Reading a minibinder's interface with a rhodanese domain

Our target is a rhodanese domain-containing protein from Thermoflavifilum, possibly just one domain of it: MQQKMWKFSLLISLALIGSLWISSCGQSASHEPWTAAELLSPDTLAAWVMHPEQSPHPIILDVGPAGVIPGARELGPAHEAEGMAHLKSTLSQLPKNSLVVIYCGCCPFSKCPNVRPAFRLVKQMGFTHARLLNLSDNLKKDWIDKGYPIENP

Our starting design is a minibinder of 93 residues: MSAFLRRLRERLEEVDDEELREFLRVAAEIFESYDVDFDPSNADNFVDYAEEKRRRGKPEDSIISFAKSMVGGEEGGYEALIEELREYLRRRR

Here is the predicted structure of the unmutated complex.
């Protein structure tokens, strides 16, 4: 009777489970003015633009230096006083339940000076359905190279 | 040379507008001197934006605004870089 062999097998299994517990990753957001649920995927917005009769009708606001998304209003960079004033003026004319989608196509979110002050203002003004288009790298990589619709192709 | 700068120098040679190409060449030199760390696709974005603004007849100041966004605005720590770009445009006027 060799009960010692069973005990070794159990110890090995427990050690492997313990190792996986520490492997935590993907710590990206801490004080971003948006939640994960407020990020809108580019393929979803592209579908809305391409199939308007079957889709929500978002109010698309470009808060960066430029963009190509059809129907978007170009407001200018929100990190600049003029762009922020245009954003505030535009939002003041909208119902608070509007589906507002903001985007900036210049740069990664981690370095973009436009998306945080813009989304913070949108939330402060009471827009409960606001979304940020998830262009995590830039407009070219996350929209144009995907073949999504562009204004004046 | 970074992948961003390599791509920028590649793309700017494809620009037909000689005045814009020369500005982009100067911009590339300035970016290199500040050792910027951008994704290479930002080079395509920068050139595409510059060409679009030239087609619309907008001044090169709009291209400076793009560069300012790309380096993180006022808090990015690149104020001297942006001022060098502005000085180039002033010298040409």
């Amino acid at each position: 009777m060799q009960q010692k062999m069973w005990k070794f097998s159990l110890l090995i299994s427990l050690a492997l489970i313990g190792s996986l517990w520490i492997s935590s990753c993907g710590q990206s957001a801490s004080h971003e003015p948006w939640t994960a649920a407020e990020l809108l995927s580019p393929d979803t917005l592209a579908a809305w633009v391409m199939h308007p009769e079957q889709s929500p009708h978002p109010i698309i606001l470009d808060v960066g230096p430029a963009g190509v998304i059809p129907g978007a209003r170009e407001l200018g960079p929100a990190h600049e006083a003029e762009g922020m004033a245009h954003l505030k003026s535009t939002l003041s004319q909208l119902p608070k339940n509007s589906l507002v989608v903001i985007y900036c196509g210049c740069c990664p979110f981690s370095k973009c000076p436009n998306v945080r002050p813009a989304f913070r203002l949108v939330k402060q003004m009471g827009f409960t359905h606001a979304r940020l288009l998830n262009l995590s790298d830039n407009l070219k990589k996350d929209w144009i190279d995907k073949g999504y619709p562009i204004e004046n192709p | 040379m970074s992948a961003f700068l390599r791509r920028l120098r590649e793309r700017l040679e494809e620009v037909d507008d000689e005045e814009l190409r020369e500005f982009l060449r100067v911009a590339a030199e300035i970016f290199e001197s500040y050792d910027v760390d951008f994704d290479p696709s930002n080079a395509d974005n920068f050139v595409d934006y510059a060409e679009e603004k030239r087609r619309r007849g907008k001044p090169e100041d709009s291209i400076i605004s793009f560069a300012k966004s790309m380096v993180g605005g006022e808090e990015g720590g690149y104020e001297a870089l942006i001022e060098e770009l502005r000085e180039y445009l002033r010298r040409r006027r």

The site on the target is made mostly of loops. One stretch runs from Pro65 to Val68, with Glu74, Pro77, His79 and Glu80 further along the chain. Another holds Gly105, Cys106, Cys107, Pro108, Lys111 and Pro113, and leads into the helical Asn114. Then Asp137 and Asn138 open onto a helix carrying Leu139, Lys140, Lys141 and Ile144.

Every structure and outcome you'll meet here is a model's prediction, untested at the bench. Each mutant is compared with its parent, the best design up to that point. Mutations are always in the binder, which at the outset has no well-defined position on the target.

We begin in a binder loop. Given G73D, the model would expect diminished binding. Neither parent nor mutant settles into a convincing complex, so we have no contacts to explain the drop. Glycine allows backbone angles that other residues find costly, and the loop may need that freedom. We keep Gly73.

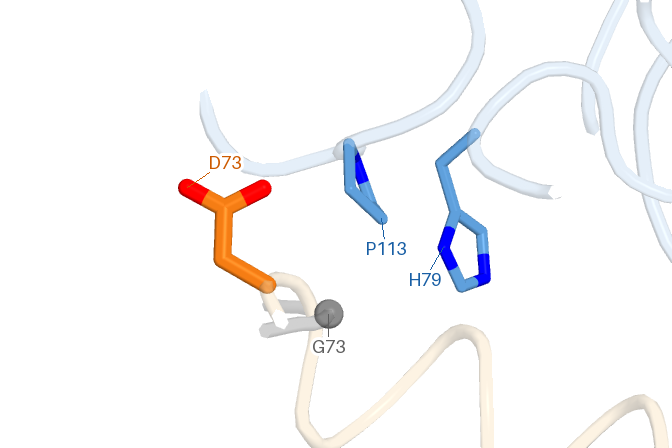
G73D near the target's His79 and Pro113, with the old side chain in gray, the new one in orange and target residues in blue. Throughout, dashed lines are the polar contacts of just the one model drawn; the description keeps to bonds found in a majority of the models.

Here's the takeaway for N42D, in the binder's third helix: predicted binding improves greatly. A well-defined complex now appears, with Asp42 hydrogen bonding to the target's Asn138. Aspartate is about the size of asparagine, but it is charged and a stronger acceptor, which may suit that amide partner. Whether this bond accounts for the whole gain is unclear. This mutant becomes the parent.

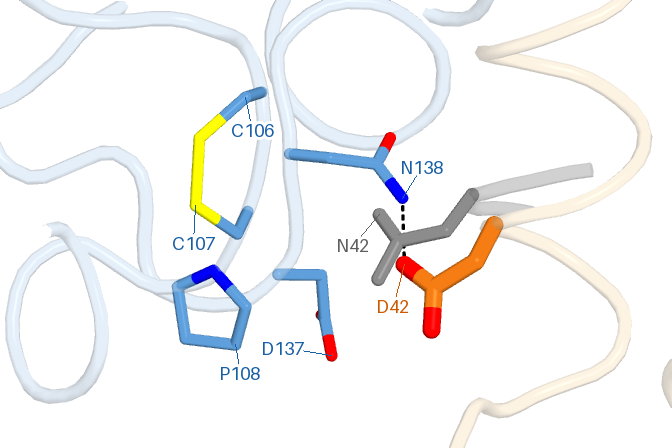
N42D with the target's Cys106, Cys107, Pro108, Asp137 and Asn138.

Now move one residue back. The predicted affinity of the S41F mutant, set against the parent, comes out far behind. Ser41 hydrogen bonds to the target's Asn138 through both its backbone and its side chain, and with phenylalanine there the model can no longer place the binder reliably. The ring has no hydroxyl to offer, and its bulk probably keeps the backbone from getting close. Serine stays.

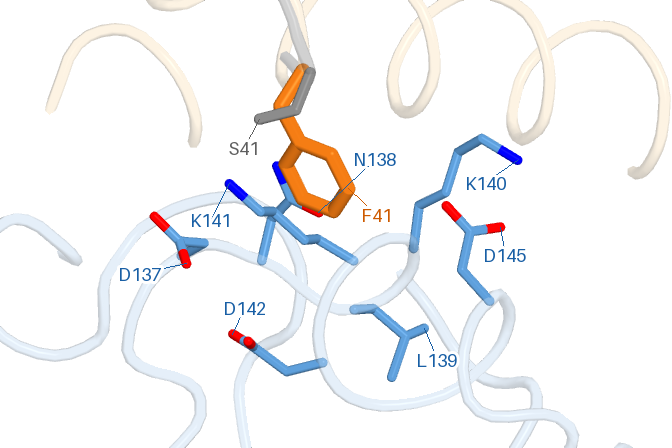
S41F laid onto the parent's pose, beside the target's Asp137 to Asp142 and Asp145.

Once K68Y/G72L is made, the binder is expected to grip the target far more loosely than the parent does. Lys68, in the fourth helix, lies against the target's His79, while Gly72, in the following loop, just grazes Pro113. The mutant has no dependable docking arrangement. A rigid ring may fit less well than flexible lysine, or leucine may strain the loop; we can't separate the two, and we keep neither.

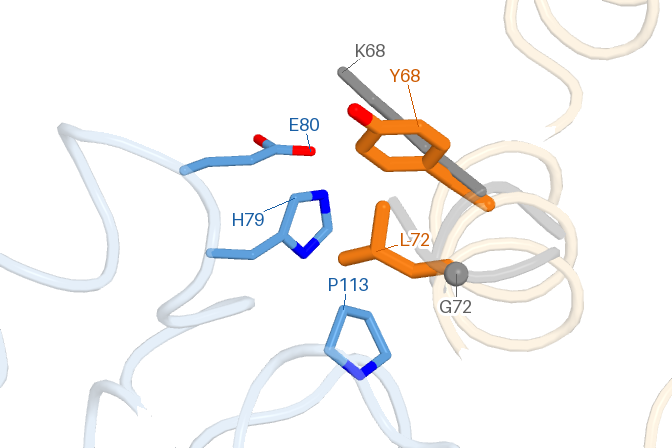
K68Y/G72L laid onto the parent's pose, with the target's His79, Glu80 and Pro113.

Given K53G, in the third helix, the model would expect sharply diminished binding. Lys53 only brushes the target's Glu74, yet without it the complex loses definition. So faint a contact hardly explains that. Glycine tends to destabilize helices, and it also removes a positive charge near an acidic residue, so either could contribute. Lys53 remains.

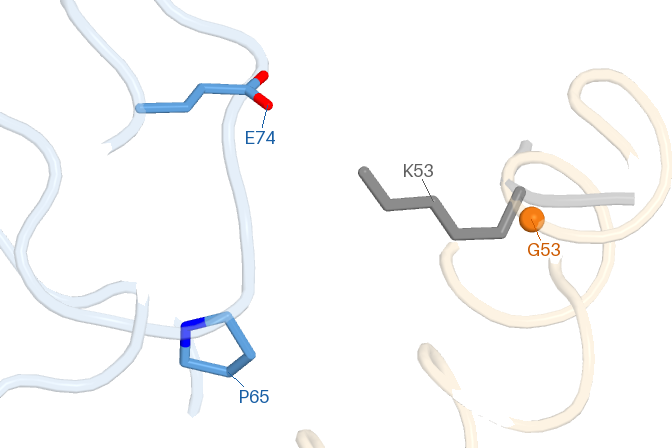
K53G laid onto the parent's pose, near the target's Pro65 and Glu74.

Here's the takeaway for D37Y/G73D: predicted binding deteriorates badly. Both positions are in binder loops, with Asp37 at the fringe of the target's Lys111 and Gly73 lightly touching His79 and Pro113. The mutant finds no convincing position. G73D was already unfavorable alone, though in a different parent, so we can't tell how much the tyrosine adds. Both mutations are dropped.

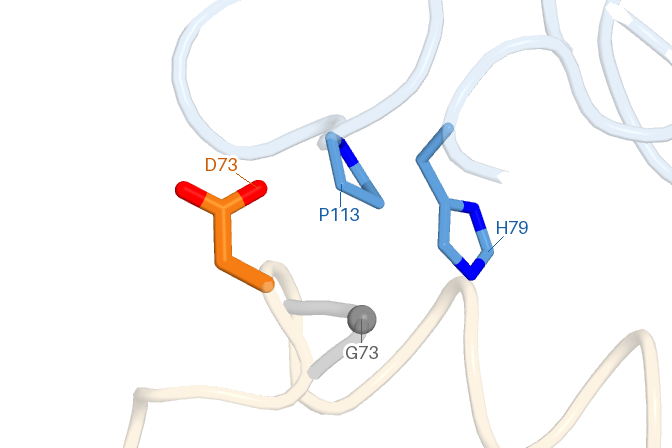
The G73D mutation of this pair, laid onto the parent's pose by the target's His79 and Pro113.

The modelled affinity of the S69H mutant falls far behind the parent's. Ser69, in the fourth helix, nestles against the target's Pro65, Cys106 and Pro113 and hydrogen bonds to Asn114. With histidine, the complex is no longer well defined. Histidine can make hydrogen bonds too, so the likely trouble is size: an imidazole ring in a niche that fits a hydroxyl. We stay with serine.

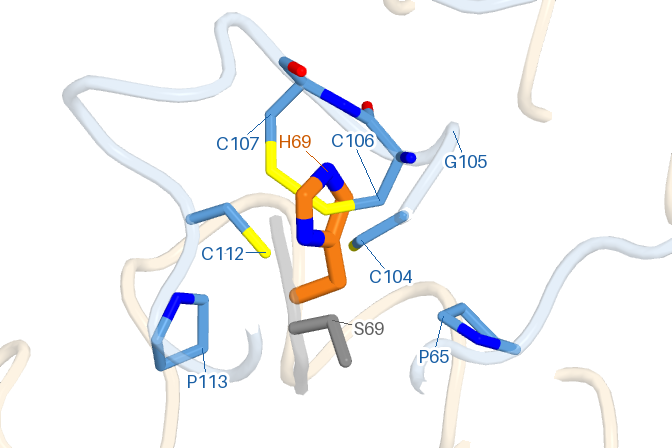
S69H laid onto the parent's pose, among the target's Pro65, Cys104 to Cys107, Cys112 and Pro113.

Once F66H is made, in that same helix, the binder is predicted to hold the target much more tightly. Phe66 rested on the target's Pro65, Ala66 and Cys106. His66 keeps Pro65 and Cys106 and adds a hydrogen bond to the Cys106 backbone. Loops leave backbone groups exposed, so a smaller, polar ring plausibly suits this surface.

The rest of the interface adjusts too. The binder's Tyr49 gains a hydrogen bond to the target's Ala66 backbone and packs against Leu139, and Lys53 bonds to the Pro65 backbone. Notice that the link from Asp42 to Asn138 disappears, so a favorable complex evidently doesn't require it. We carry His66 forward, alongside Asp42.

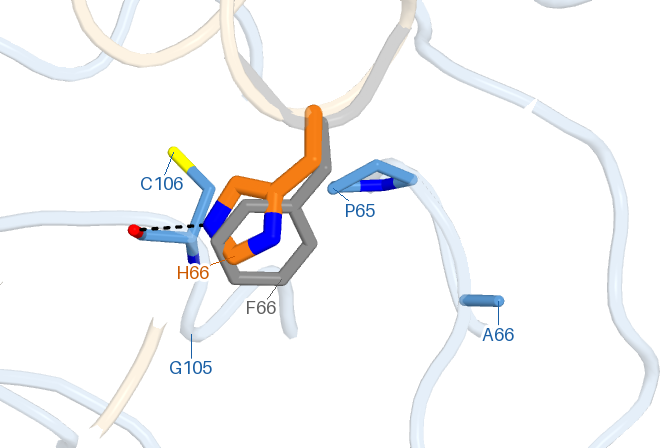
F66H with the target's Pro65, Ala66, Gly105 and Cys106.

Given Y49F/E60D, the model would expect greatly improved binding. Tyr49, in the third helix, hydrogen bonded to the backbone of the target's Ala66 and Cys104 while touching Ala66, Gly67 and Leu139. Phe49 gives up those bonds, keeps the packing and extends it to Val68 and Ile144. Without the hydroxyl, the ring may settle more fully into this hydrophobic patch. Position 60, in the fourth helix, makes no lasting target contact as either acid. That makes Phe49 the likelier cause, but no mutant isolates it.

The gain comes even though His66 loses its backbone hydrogen bond and the binder's Asp39 ends up near the like-charged Asp137 of the target. Both mutations go into the new parent.

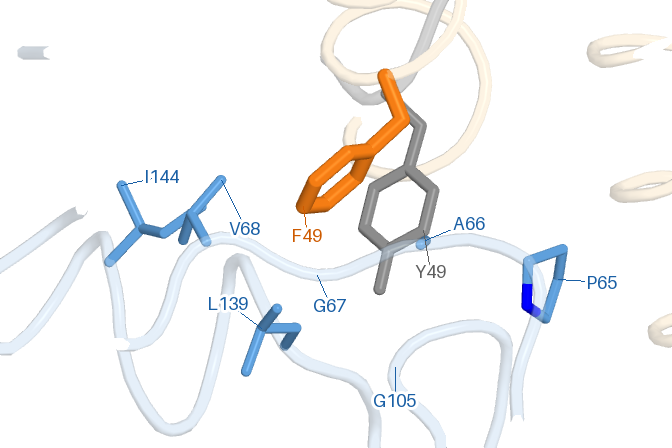
The Y49F mutation with the target's Pro65 to Val68, Gly105, Leu139 and Ile144.

Here's the takeaway for D48E: predicted binding holds about steady. Asp48, in the third helix, lies against the target's Lys140 and forms a salt bridge with it. The longer glutamate keeps the packing but loses the bridge, which suggests that this ion pair contributes little. With nothing gained, we retain Asp48.

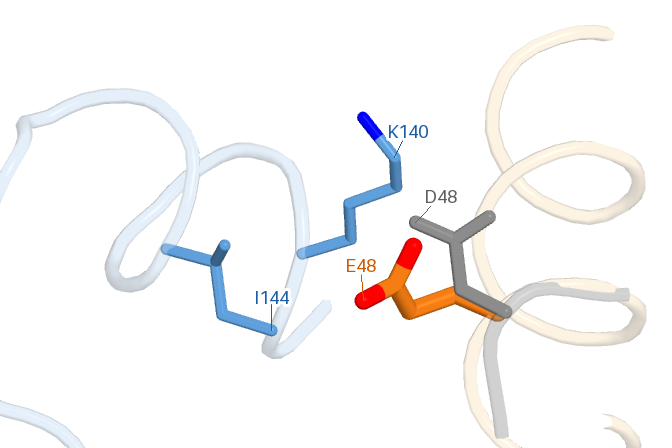
D48E beside the target's Lys140 and Ile144.

The computed affinity of the F49W mutant comes out far behind the parent's. Tryptophan leaves the target's Ala66, Gly67, Val68 and Ile144 and, while still touching Leu139, lies against Gly105, Cys106, Asn138 and Lys140. The whole binder shifts. Its Phe38 picks up Cys107 and Lys111, and Asp39 leaves Asp137 for a salt bridge with Lys111, but Ser41 loses its bonds to Asn138. The double ring seems too large for the patch, and the new contacts apparently don't compensate. Phe49 stays.

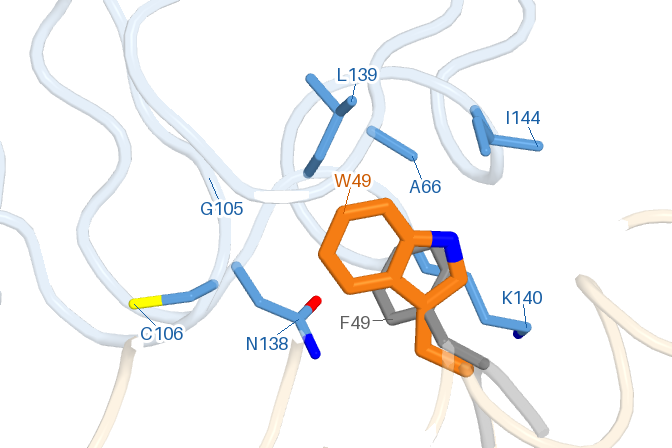
F49W with the old binder laid onto the new pose, showing the target's Ala66, Gly105, Cys106, Asn138 to Lys140 and Ile144.

Once M70W is made, the binder is expected to hold on much more weakly than the parent. Met70, in the fourth helix, only skims the target's Cys106 and Cys107. Trp70 makes firmer contact with Cys107, but again the binder moves. Its Asp42 pairs with the target's Lys111, Asn45 bonds to Asn138, Arg56 bonds to the Gly67 backbone, and Asp39 moves away from Asp137. Once more Ser41 lets go of Asn138. The extra bulk probably levers the binder out of a better arrangement, so we keep methionine.

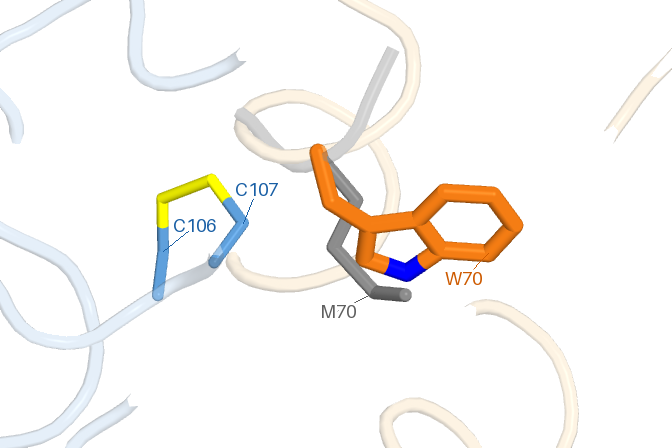
M70W against the target's Cys106 and Cys107.

Given K53R/R56M, both in the third helix, the model would expect diminished binding. Lys53 hydrogen bonds to the target's Pro65 backbone, whereas Arg53 merely brushes Pro65 and Ala66. Arg56 forms a salt bridge with Glu74, whereas Met56 has no steady partner. Two polar interactions vanish together, and this mutant alone can't tell us which matters. The parent is unchanged.

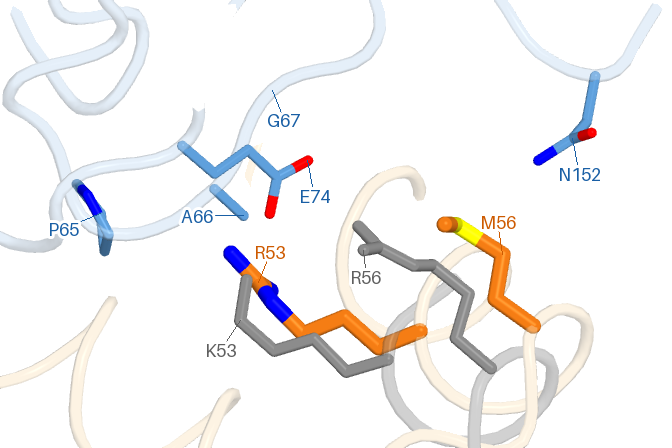
K53R/R56M with the target's Pro65, Ala66, Gly67, Glu74 and Asn152.

Here's the takeaway for R56I: predicted binding stays about level. Isoleucine gives up the salt bridge with the target's Glu74 and makes no lasting contact in its place, so that bridge looks dispensable. This points toward K53R as the trouble in the previous pair, although methionine and isoleucine need not behave alike. We keep Arg56.

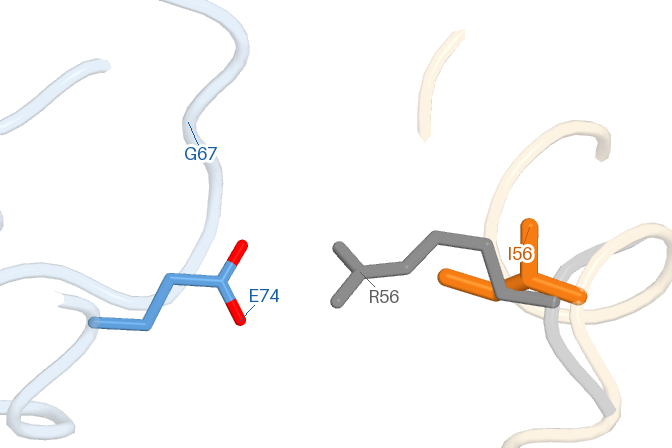
R56I near the target's Gly67 and Glu74.

The predicted affinity of the R56E mutant, set against the parent, comes out far behind. Glutamate also loses the bridge and finds no steady partner, but now the effects spread: Phe49 slips off the target's Gly67 and Ile144, and Lys53 loses its bond to Pro65. Since a neutral residue is tolerated here, the likely cause is repulsion from Glu74, unsettling the contacts along this helix. Arginine stays.

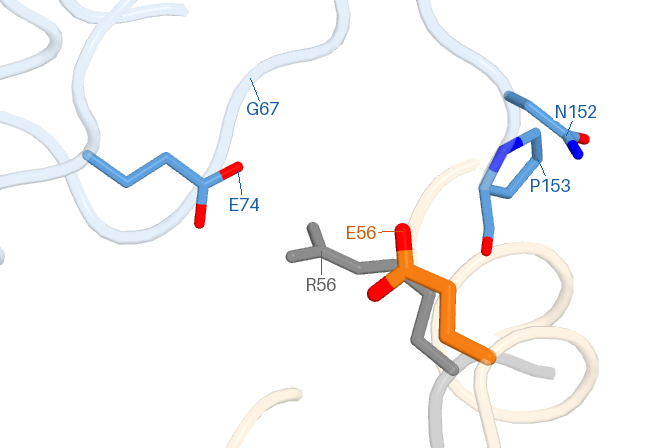
R56E with the target's Gly67, Glu74, Asn152 and Pro153.

The best design overall is therefore N42D/Y49F/E60D/F66H, which has a confidently modelled interface and is predicted to bind far better than the start: MSAFLRRLRERLEEVDDEELREFLRVAAEIFESYDVDFDPSDADNFVDFAEEKRRRGKPDDSIISHAKSMVGGEEGGYEALIEELREYLRRRR

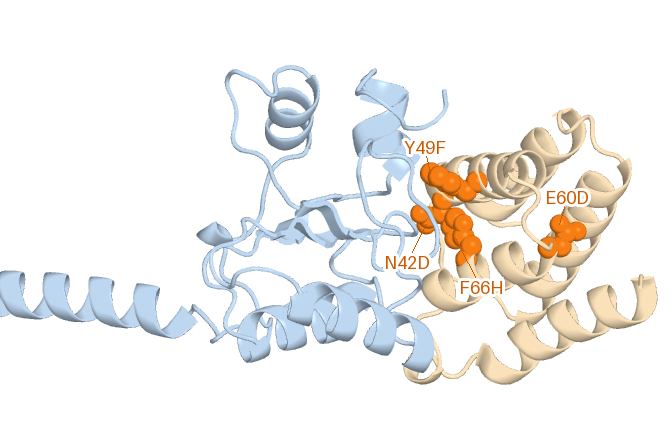
The whole final complex, with the target in pale blue, the binder in pale orange and side chains that differ from the start as orange spheres.

So what does this target want? Along the binder's third helix, the predictions favor phenylalanine at 49, against the target's Ala66, Gly67, Val68, Leu139 and Ile144. They favor a small hydrogen-bonding serine at 41 for Asn138, and lysine at 53 for the Pro65 backbone. Aspartate is preferred to asparagine at 42, though its original bond doesn't persist. Asn45 bonds to the backbone of Gly105 and Lys140, and Asp44 and Asp48 lie against Lys140. Along the fourth helix, the predictions favor histidine at 66 and serine at 69, both against Pro65 and Cys106, with the serine also reaching Pro113 and Asn114. Lys68 rests on His79.

The salt bridges from 48 and 56 each appear optional, and the one from the binder's Lys58 to Glu74 was never probed. What the predictions disfavor is an acid at 56 or 73, glycine at 53, and larger rings at 41, 49, 69 or 70. On this surface they reward side chains sized to fit, which let both helices stay seated together.